# Mutating an antibody Fv against an SMI1/KNR4 family protein

The target is an SMI1/KNR4 family protein from Streptomycetaceae.

Target sequence, its residues named without a prefix: MSMGLPGWIGDVLDARRREFVESPDDEGIFGPPILRAGATEEDITRLRARFSQPLKEHYVEFLRHSDGMENFALGRPVYGSRDWLSGRAEEESEEFLQVLKNILRLDVGIPDGAEIIPISMEEDRTSGVFMIPPGDRRGRIFWLSHGDLCFYSDLRQLFRWAVSYDPSEINWTP

Starting Fv, numbered sequentially along its heavy (H:) and light (L:) chains: VH: QVQLQQSGAELMKPGASVKISCKATGYDFTRRIYAWVKQRPGHGLEWIGEIWVRFGYTNYNEKFKGKATFTADTSSNTAYMQLSSLTSEDSAVYYCARHSDTSGSLLYWGQGTTLTVSS VL: DIQMTQTTSSLSASLGDRVTISCRASQDIRRNLNWYQQKPDGTVKLLIYYATRLQSGVPSRFSGSGSGTDYSLTISNLEQEDIATYFCQQYRSLKATFGGGTKLEIK

Computed backbone of the complex, before any changes:
């Protein structure tokens, strides 16, 4: 029961729970999907201080309800404050950020030297979701996925996609 | 719906170079990642590397750096792999494959191209 | 580099049998593992991704399991069309590697 959760967060949890119930896990290897405890205001303050850009409003809202999430979509996490403050997020994203530097040499609307904050990553490093500084007309959420990219103005679009993996929730650019 | 059609079998001399093609039908060629895989007779599958077509970004298995070169032609929706300085060790079936839209898996595979290198 | 080992290179089984094919990684790959089927004519098809997720259009008699370093593909109620070689592949690292394959034959 997703009591007190915003619908866009609760819908993802419900979808992952349905997948868990419907998928065979006879050996109990993956466990049920659960949200983490929400980040404290102290944790959020320390996370804001970690980065030069302001955090996106709906990312902070998510963190207050769940300080990151494992198995968010197709095995990908969403990083929480503890993942950043412990160094996990930095360690896991370092290699992909090198790949991203090569890709971003093309003019894709992200300024050279912009701070790029990974918020969700596929472990094979072919897909990642990033937050970029304000001022880009295309939005602050950048998704590089399997050879293409798109932008969201709102993290909630990513979460809507995660409910059912519906390609129509992806706004690919040429 | 996506289909990958590879060029035909090749018979080559040692020291030569060969270019194998992989033509995609359907849309989204430019917005995808294409991998190349080697299979020698009696052996398993071996990942050579991949190209992110939109970006021209290539990622090679270290073993194949200097041996394999990936390119793509978006006007013909065709990915290419060139193998240089051929030896008998390069005799194999070579596959192209396209990544899934949603995972790190190779969802669509070409039919394979047989390369024979003999003196 | 992450090495993938399929210690069984070939298996024989009867129609209707349950068959399990094992795959071991040299380090934790956190379920970033695919299973592929290669038919005798060379045709390759994705069966399972993320260790346990069935690709669309693949019969439900195929299932995947495992975590960490140890993974398995199970084929229940074996059918004639399941004659093939089965490969695991890790995708935890940028350099994806395959297991050596397990050839399945039906008596």
């Amino acid at each position: 029961m997703s009591m007190g959760l915003p619908g866009w967060i609760g819908d993802v949890l419900d979808a992952r729970r349905r997948e868990f119930v419907e998928s065979p896990d006879d050996e109990g290897i993956f466990g049920p999907p659960i949200l983490r405890a929400g980040a404290t205001e102290e944790d959020i303050t320390r996370l804001r201080a970690r980065f030069s850009q302001p955090l996106k409003e709906h990312y902070v809202e998510f963190l207050r309800h769940s300080d990151g999430m494992e198995n968010f979509a197709l095995g990908r996490p969403v990083y929480g404050s503890r993942d950043w403050l412990s160094g996990r997020a930095e360690e896991e994203s370092e290699e992909f950020l090198q790949v991203l530097k090569n890709i971003l040499r093309l003019d894709v609307g992200i300024p050279d030297g912009a701070e790029i904050i990974p918020i969700s990553m596929e472990e094979d490093r072919t897909s990642g979701v990033f937050m970029i500084p304000p001022g880009d007309r295309r939005g602050r959420i950048f998704w590089l996925s399997h050879g293409d990219l798109c932008f969201y103005s709102d993290l909630r679009q990513l979460f809507r996609w995660a409910v059912s993996y519906d390609p129509s929730e992806i706004n690919w650019t040429p | 719906q996506v289909q990958l059609q590879q060029s035909g079998a090749e018979l080559m001399k040692p020291g030569a170079s060969v270019k194998i093609s992989c033509k995609a039908t359907g849309y989204d060629f430019t917005r995808r990642i294409y991998a190349w895989v080697k299979q020698r007779p009696g052996h398993g599958l071996e990942w050579i590397g991949e190209i992110w077509v939109r970006f021209g970004y290539t990622n090679y298995n270290e073993k194949f750096k200097g041996k394999a070169t990936f390119t793509a032609d978006t006007s013909s929706n065709t990915a290419y792999m060139q193998l240089s300085s051929l030896t008998s060790e390069d005799s194999a079936v070579y596959y192209c494959a396209r990544h899934s839209d949603t995972s790190g898996s190779l969802l669509y595979w070409g039919q394979g191209t047989t390369l024979t290198v003999s003196s | 580099d992450i090495q993938m080992t399929q210690t069984t290179s070939s298996l024989s089984a009867s129609l209707g049998d349950r068959v399990t094919i094992s795959c071991r990684a040299s380090q934790d790959i956190r379920r970033n593992l695919n299973w592929y089927q290669q038919k005798p004519d060379g045709t390759v098809k994705l069966l399972i991704y993320y260790a346990t997720r069935l690709q669309s259009g693949v019969p439900s008699r195929f299932s995947g399991s495992g975590s960490g370093t140890d993974y398995s593909l199970t084929i229940s109620n074996l059918e004639q069309e399941d004659i093939a070689t089965y490969f695991c592949q890790q995708y935890r690292s940028l350099k994806a590697t395959f297991g050596g394959g397990t050839k399945l034959e039906i008596k």

All structures and effects on binding here are a model's predictions, presumably reasonable guesses but not measurements.

## L:Ala96 to Ser

L:Ala96, in CDR-L3, makes no consistent contact with the target. Can you order the Ser variant without worrying about losing binding?

Yes, predicted binding holds steady. Serine makes no consistent contact either, so its hydroxyl probably has no partner on the target. The starting Fv remains the best design so far.

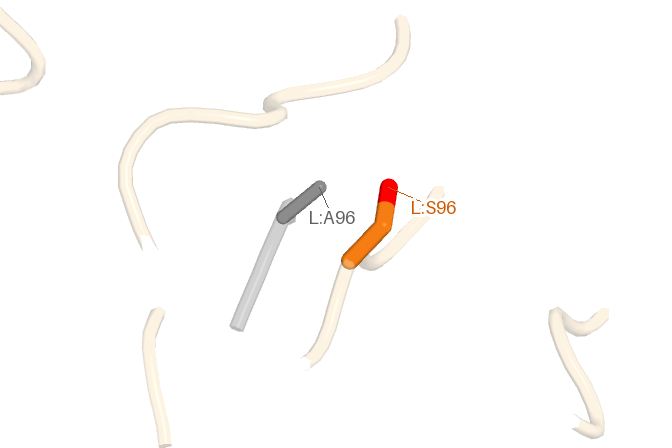
L:Ala96 to Ser, with the old side chain gray and the new one orange; target residues, blue in these close-ups, are too distant to appear. The close-ups each come from a single predicted structure, whose polar contacts are dashed; only those that persist from model to model count as bonds in the text.

## H:Ile33 to Tyr

H:Ile33, in CDR-H1, rests against the target's His146 and Gly147. Would you keep the Tyr variant or drop it?

Drop it; predicted binding suffers badly. The model cannot place this variant on the target with any certainty. A long aromatic side chain may simply not fit where isoleucine sits close to the target's loop.

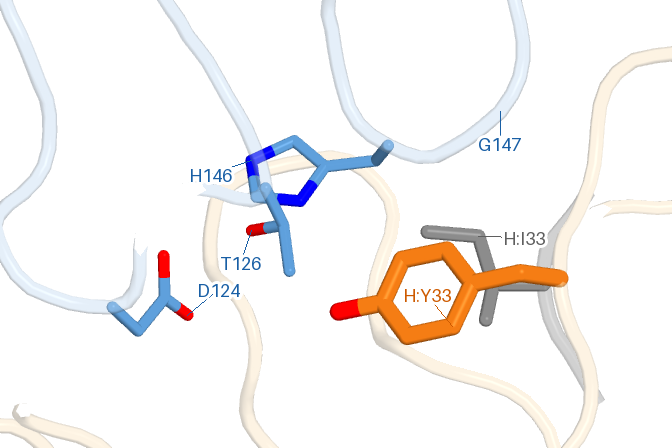
H:Ile33 to Tyr, overlaid on the earlier pose beside Asp124, Thr126, His146 and Gly147.

## H:Arg54 to Asn

H:Arg54, in CDR-H2, forms a salt bridge with the target's Asp148 and lies against Leu149. Is the mutation to Asn beneficial, detrimental or neutral?

Detrimental, by prediction, so arginine stays. Asparagine only grazes Gly147. Shorter and uncharged, it gives up both the ion pair and the leucine contact, which likely explains the decline.

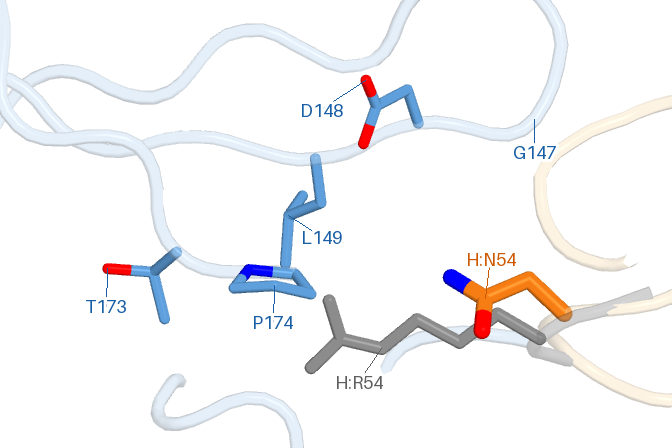
H:Arg54 to Asn, with the target's Gly147, Asp148 and Leu149.

## H:Arg31 to Tyr

H:Arg31, in CDR-H1, also forms a salt bridge with the target's Asp148 and lies against it. Is the Tyr variant safe to order?

No, binding is expected to fall sharply, and arginine stays. No reliable binding geometry emerges, so there are no new contacts to inspect. Losing the positive charge beside Asp148 is a plausible cause, though the ring's shape could also matter.

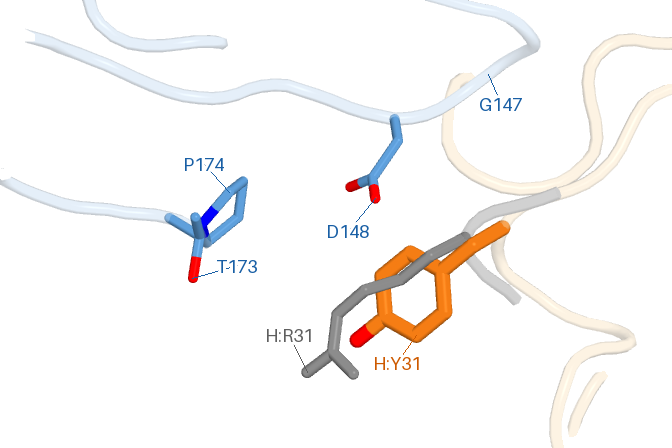
H:Arg31 to Tyr, near the target's Gly147, Asp148, Thr173 and Pro174.

## H:Phe55 to Ile

H:Phe55, in CDR-H2, nestles among the target's Ile103, Leu106, Val108, Leu144 and Leu149. Should the Ile variant be kept or dropped?

Dropped; modelled binding weakens. Isoleucine reaches only Ile103 and Leu149. Being hydrophobic seems insufficient here: the patch probably needs the breadth of a ring to cover it.

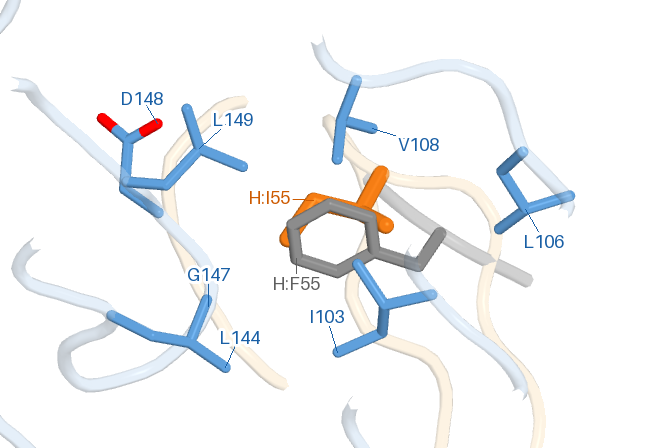
H:Phe55 to Ile, among the target's Ile103, Leu106, Val108, Leu144 and Leu149.

## L:Tyr91 to Ser

L:Tyr91, in CDR-L3, leans on the target's Asp124. Which label fits the mutation to Ser: beneficial, detrimental or neutral?

Neutral, the model predicts, and tyrosine stays. Serine only brushes Asp124, while H:Trp52 gains contact with Gly147 and L:Leu94 makes a backbone hydrogen bond to Glu95. Either the ring contributes little in this design or those gains offset its loss.

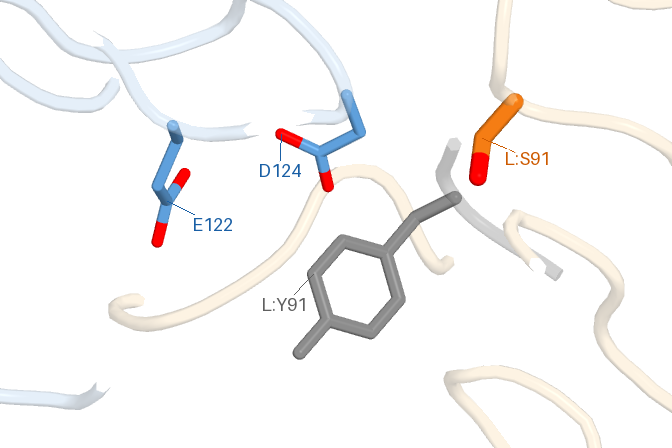
L:Tyr91 to Ser, beside the target's Glu122 and Asp124.

## L:Arg53 to Phe

L:Arg53, in CDR-L2, forms a salt bridge with the target's Glu19. Can you order the Phe variant without risking binding?

Yes, computed binding is about the same, though the mutation is not carried forward. Phenylalanine settles against the target's Phe30. An exposed salt bridge is often worth little, and the aromatic contact may be a fair exchange.

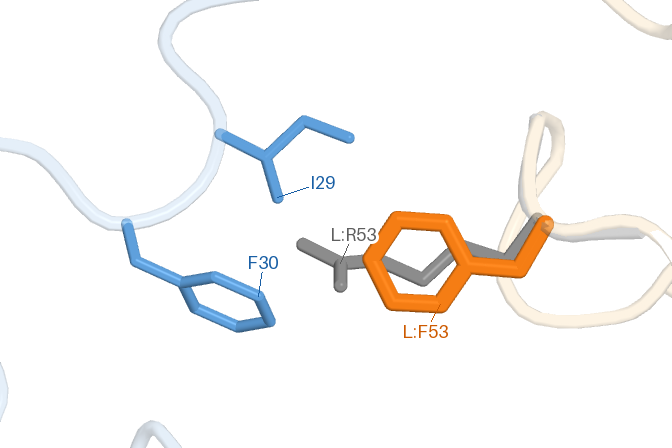
L:Arg53 to Phe, with the old binder overlaid on the new pose near Ile29 and Phe30.

## L:Asn32 to Val

L:Asn32, in CDR-L1, only skims the target's Glu123 and Asp124. Would you keep or drop the Val variant?

Keep it; predicted binding improves, making this the best design so far. Valine fits against both acidic residues, and elsewhere L:Arg31 meets Ile29 and L:Arg53 meets Phe30. Even charged residues have nonpolar carbons, and a compact, branched side chain probably sits against them more snugly than the amide does.

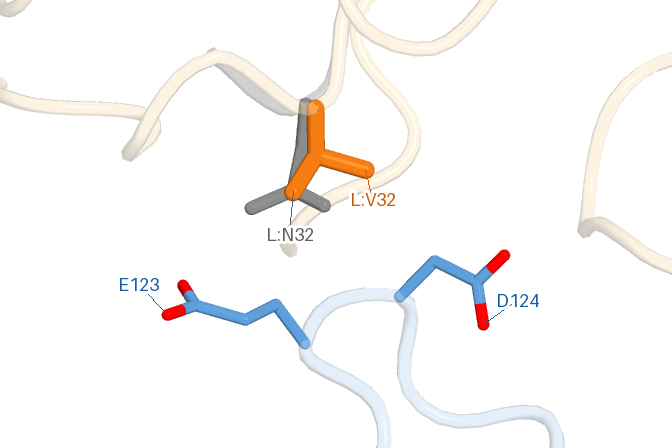
L:Asn32 to Val, with the old binder overlaid on the new pose beside Glu123 and Asp124.

## H:Ser100 to Thr

H:Ser100, in CDR-H3, makes glancing contact with the target's His146. Is the mutation to Thr beneficial, detrimental or neutral?

Neutral in the prediction, so serine stays. Threonine's contact with His146 is just as faint, suggesting that the added methyl group finds nothing to fill.

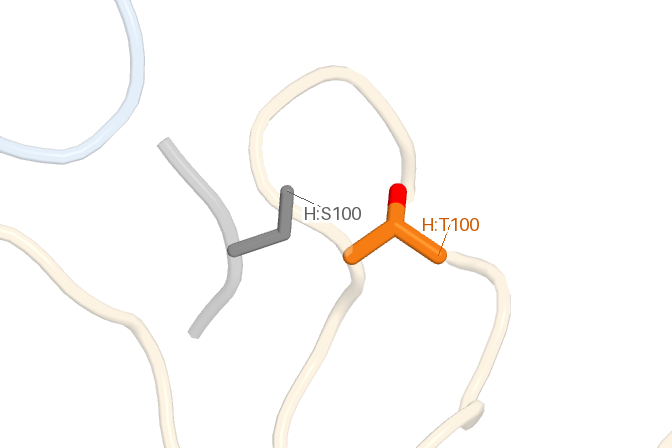
H:Ser100 to Thr, with no target residue near enough to draw.

## H:Gly104 to Arg

H:Gly104, in CDR-H3, hydrogen-bonds through its backbone to the target's Asp124. Could you order the Arg variant and count on retaining binding?

No, binding is predicted to drop, and glycine stays. Arginine preserves the hydrogen bond and adds contact with Asp124 and Thr126, but forms no salt bridge. The contacts do not explain the loss; perhaps the loop needs glycine's flexibility or small size.

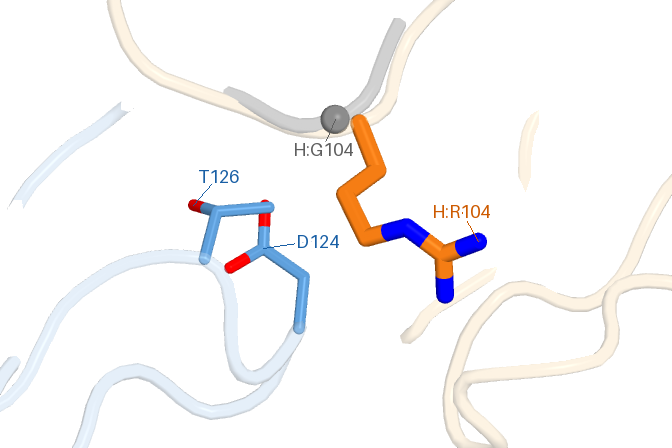
H:Gly104 to Arg, next to the target's Asp124 and Thr126.

## L:Arg31 to Tyr

In the best design so far, L:Arg31 of CDR-L1 lies against the target's Ile29. Is the Tyr variant one to keep or to drop?

One to keep; modelled binding strengthens, and it becomes the best design so far. Tyrosine spans Ile29, Phe30 and Glu123, while L:Tyr50 gains contact with Glu122 and Asp124, and H:Arg54 hydrogen-bonds to the Thr173 backbone. A ring likely suits the nonpolar Ile29 and Phe30 better than a flexible, charged side chain does.

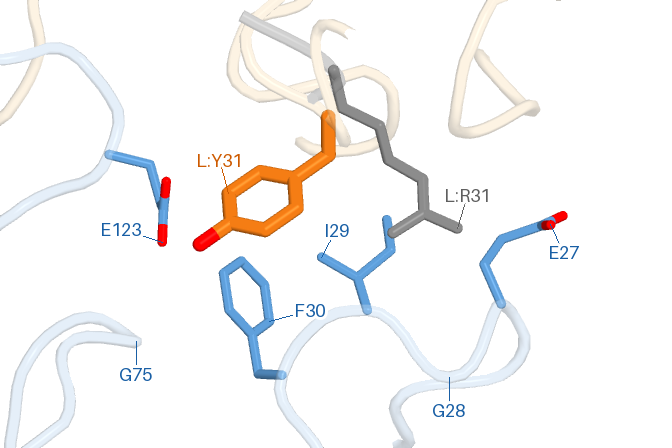
L:Arg31 to Tyr, facing the target's Ile29, Phe30 and Glu123.

## H:Gly56 to Val

H:Gly56, in CDR-H2, is just within reach of the target's Leu106. Would you call the mutation to Val beneficial, detrimental or neutral?

Neutral, as computed, and glycine stays. Valine gets no better purchase on Leu106, while H:Trp52 loses contact with Val99 and L:Leu94 with Glu95. A hydrophobic neighbor apparently offers little unless the side chain can settle against it.

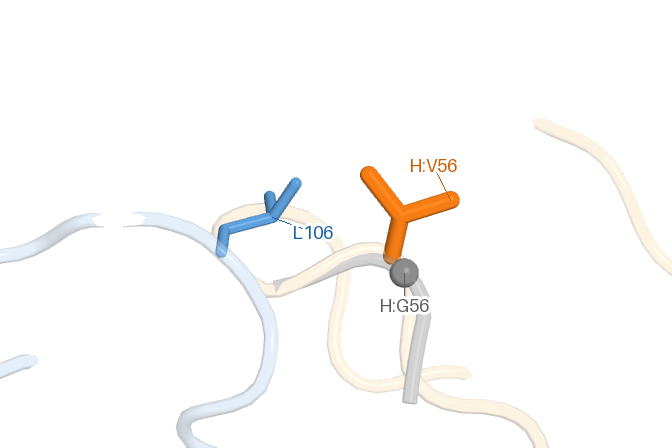
H:Gly56 to Val, near the target's Leu106.

## H:Arg32 to Lys

H:Arg32, in CDR-H1, lightly brushes the target's His146 and Gly147. Can you order the Lys variant without fear of weaker binding?

Yes, binding is expected to hold, but with no gain the arginine stays. Lysine keeps the charge and the same marginal contacts, so the target probably has little means of telling them apart.

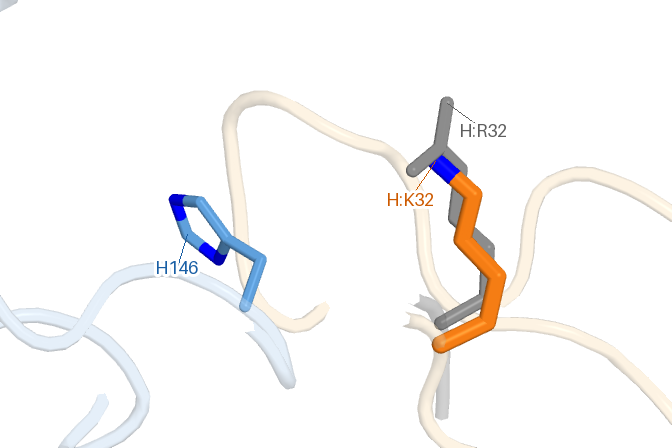
H:Arg32 to Lys, near the target's His146.

## H:Tyr57 to Gly

H:Tyr57, in CDR-H2, covers the target's helical residues Val99, Asn102 and Ile103. Would you keep the Gly variant or drop it?

Keep it; predicted binding rises, and this is now the best design so far. Glycine forms a backbone-to-backbone hydrogen bond with Ile103. H:Phe55 makes another with Arg105 and reaches Leu104, and H:Glu50 gains a salt bridge with Arg125. In exchange, H:Trp52 leaves Phe96, and H:Arg54 loses hydrogen bonds to the backbone of Thr173 and Pro174. The tyrosine may have been a spacer, holding the loop too far out for the backbones to pair.

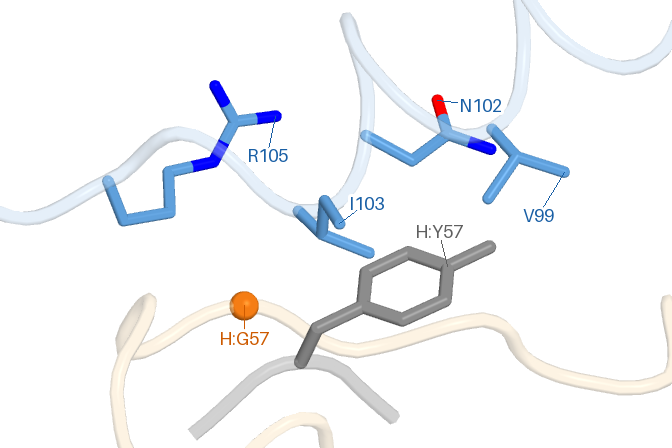
H:Tyr57 to Gly, alongside the target's Val99, Asn102, Ile103 and Arg105.

## H:Asn59 to Trp

H:Asn59, in CDR-H2, hydrogen-bonds to the target's Asn102. Which describes the mutation to Trp: beneficial, detrimental or neutral?

Detrimental, the model predicts, so asparagine stays. Tryptophan lies against Val99 and Asn102 but loses the hydrogen bond. The target's Arg125 also loses its salt bridge with H:Glu50 and its hydrogen bond with L:Tyr91, and now has the like-charged L:Arg92 close by. The bulky ring probably disrupts a polar network worth more than the surface it adds.

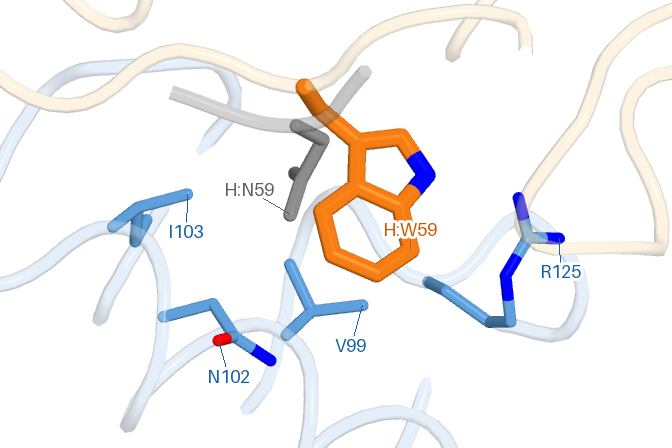
H:Asn59 to Trp, with the target's Val99, Asn102, Ile103 and Arg125.

## L:Thr52 to Leu

L:Thr52, in CDR-L2, has only slight contact with the target's Glu27 and Ile29. Is the Leu variant safe to order?

Yes, modelled binding is essentially unchanged, and threonine stays. Leucine makes fuller contact with both residues, but L:Tyr31 loses touch with Phe30. The gain and loss may cancel.

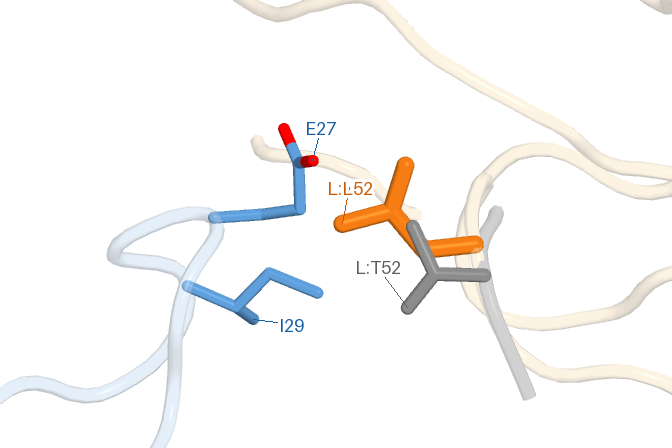
L:Thr52 to Leu, beside the target's Glu27 and Ile29.

## The resulting design

The best design overall carries L:Asn32 to Val, L:Arg31 to Tyr and H:Tyr57 to Gly. It is predicted to bind far better than the starting Fv, and the model is confident in its interface.

Final sequence: VH: QVQLQQSGAELMKPGASVKISCKATGYDFTRRIYAWVKQRPGHGLEWIGEIWVRFGGTNYNEKFKGKATFTADTSSNTAYMQLSSLTSEDSAVYYCARHSDTSGSLLYWGQGTTLTVSS VL: DIQMTQTTSSLSASLGDRVTISCRASQDIRYVLNWYQQKPDGTVKLLIYYATRLQSGVPSRFSGSGSGTDYSLTISNLEQEDIATYFCQQYRSLKATFGGGTKLEIK

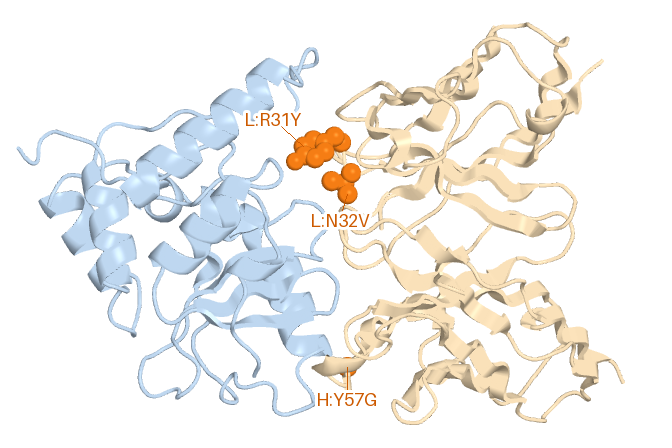
The whole final complex, with the target pale blue, the binder pale orange and the mutated side chains as orange spheres.

## What this target wants from a binder

On the heavy chain, the predictions favor arginines at H:31 and H:54 to pair with the target's Asp148, and a broad aromatic at H:55 for the hydrophobic patch around Ile103, Val108 and Leu144. H:Trp52, though never mutated, shares that patch. They also favor the modest bulk of H:Ile33 against His146 and Gly147, and glycine at H:57 and H:104, where the backbone makes the hydrogen bonds. H:Asn59 suits Asn102 and leaves room for the network joining Arg125 to H:Glu50 and L:Tyr91.

On the light chain, they favor an aromatic at L:31 over the target's Ile29 and Phe30, and a compact nonpolar residue at L:32 against Glu123 and Asp124. Mutations at marginal positions such as H:32, H:56, H:100 and L:96 make little predicted difference.

The predictions argue against removing the charges facing Asp148, shrinking H:Phe55, or placing large side chains at H:33, H:57, H:59 or H:104, even where they touch more of the target.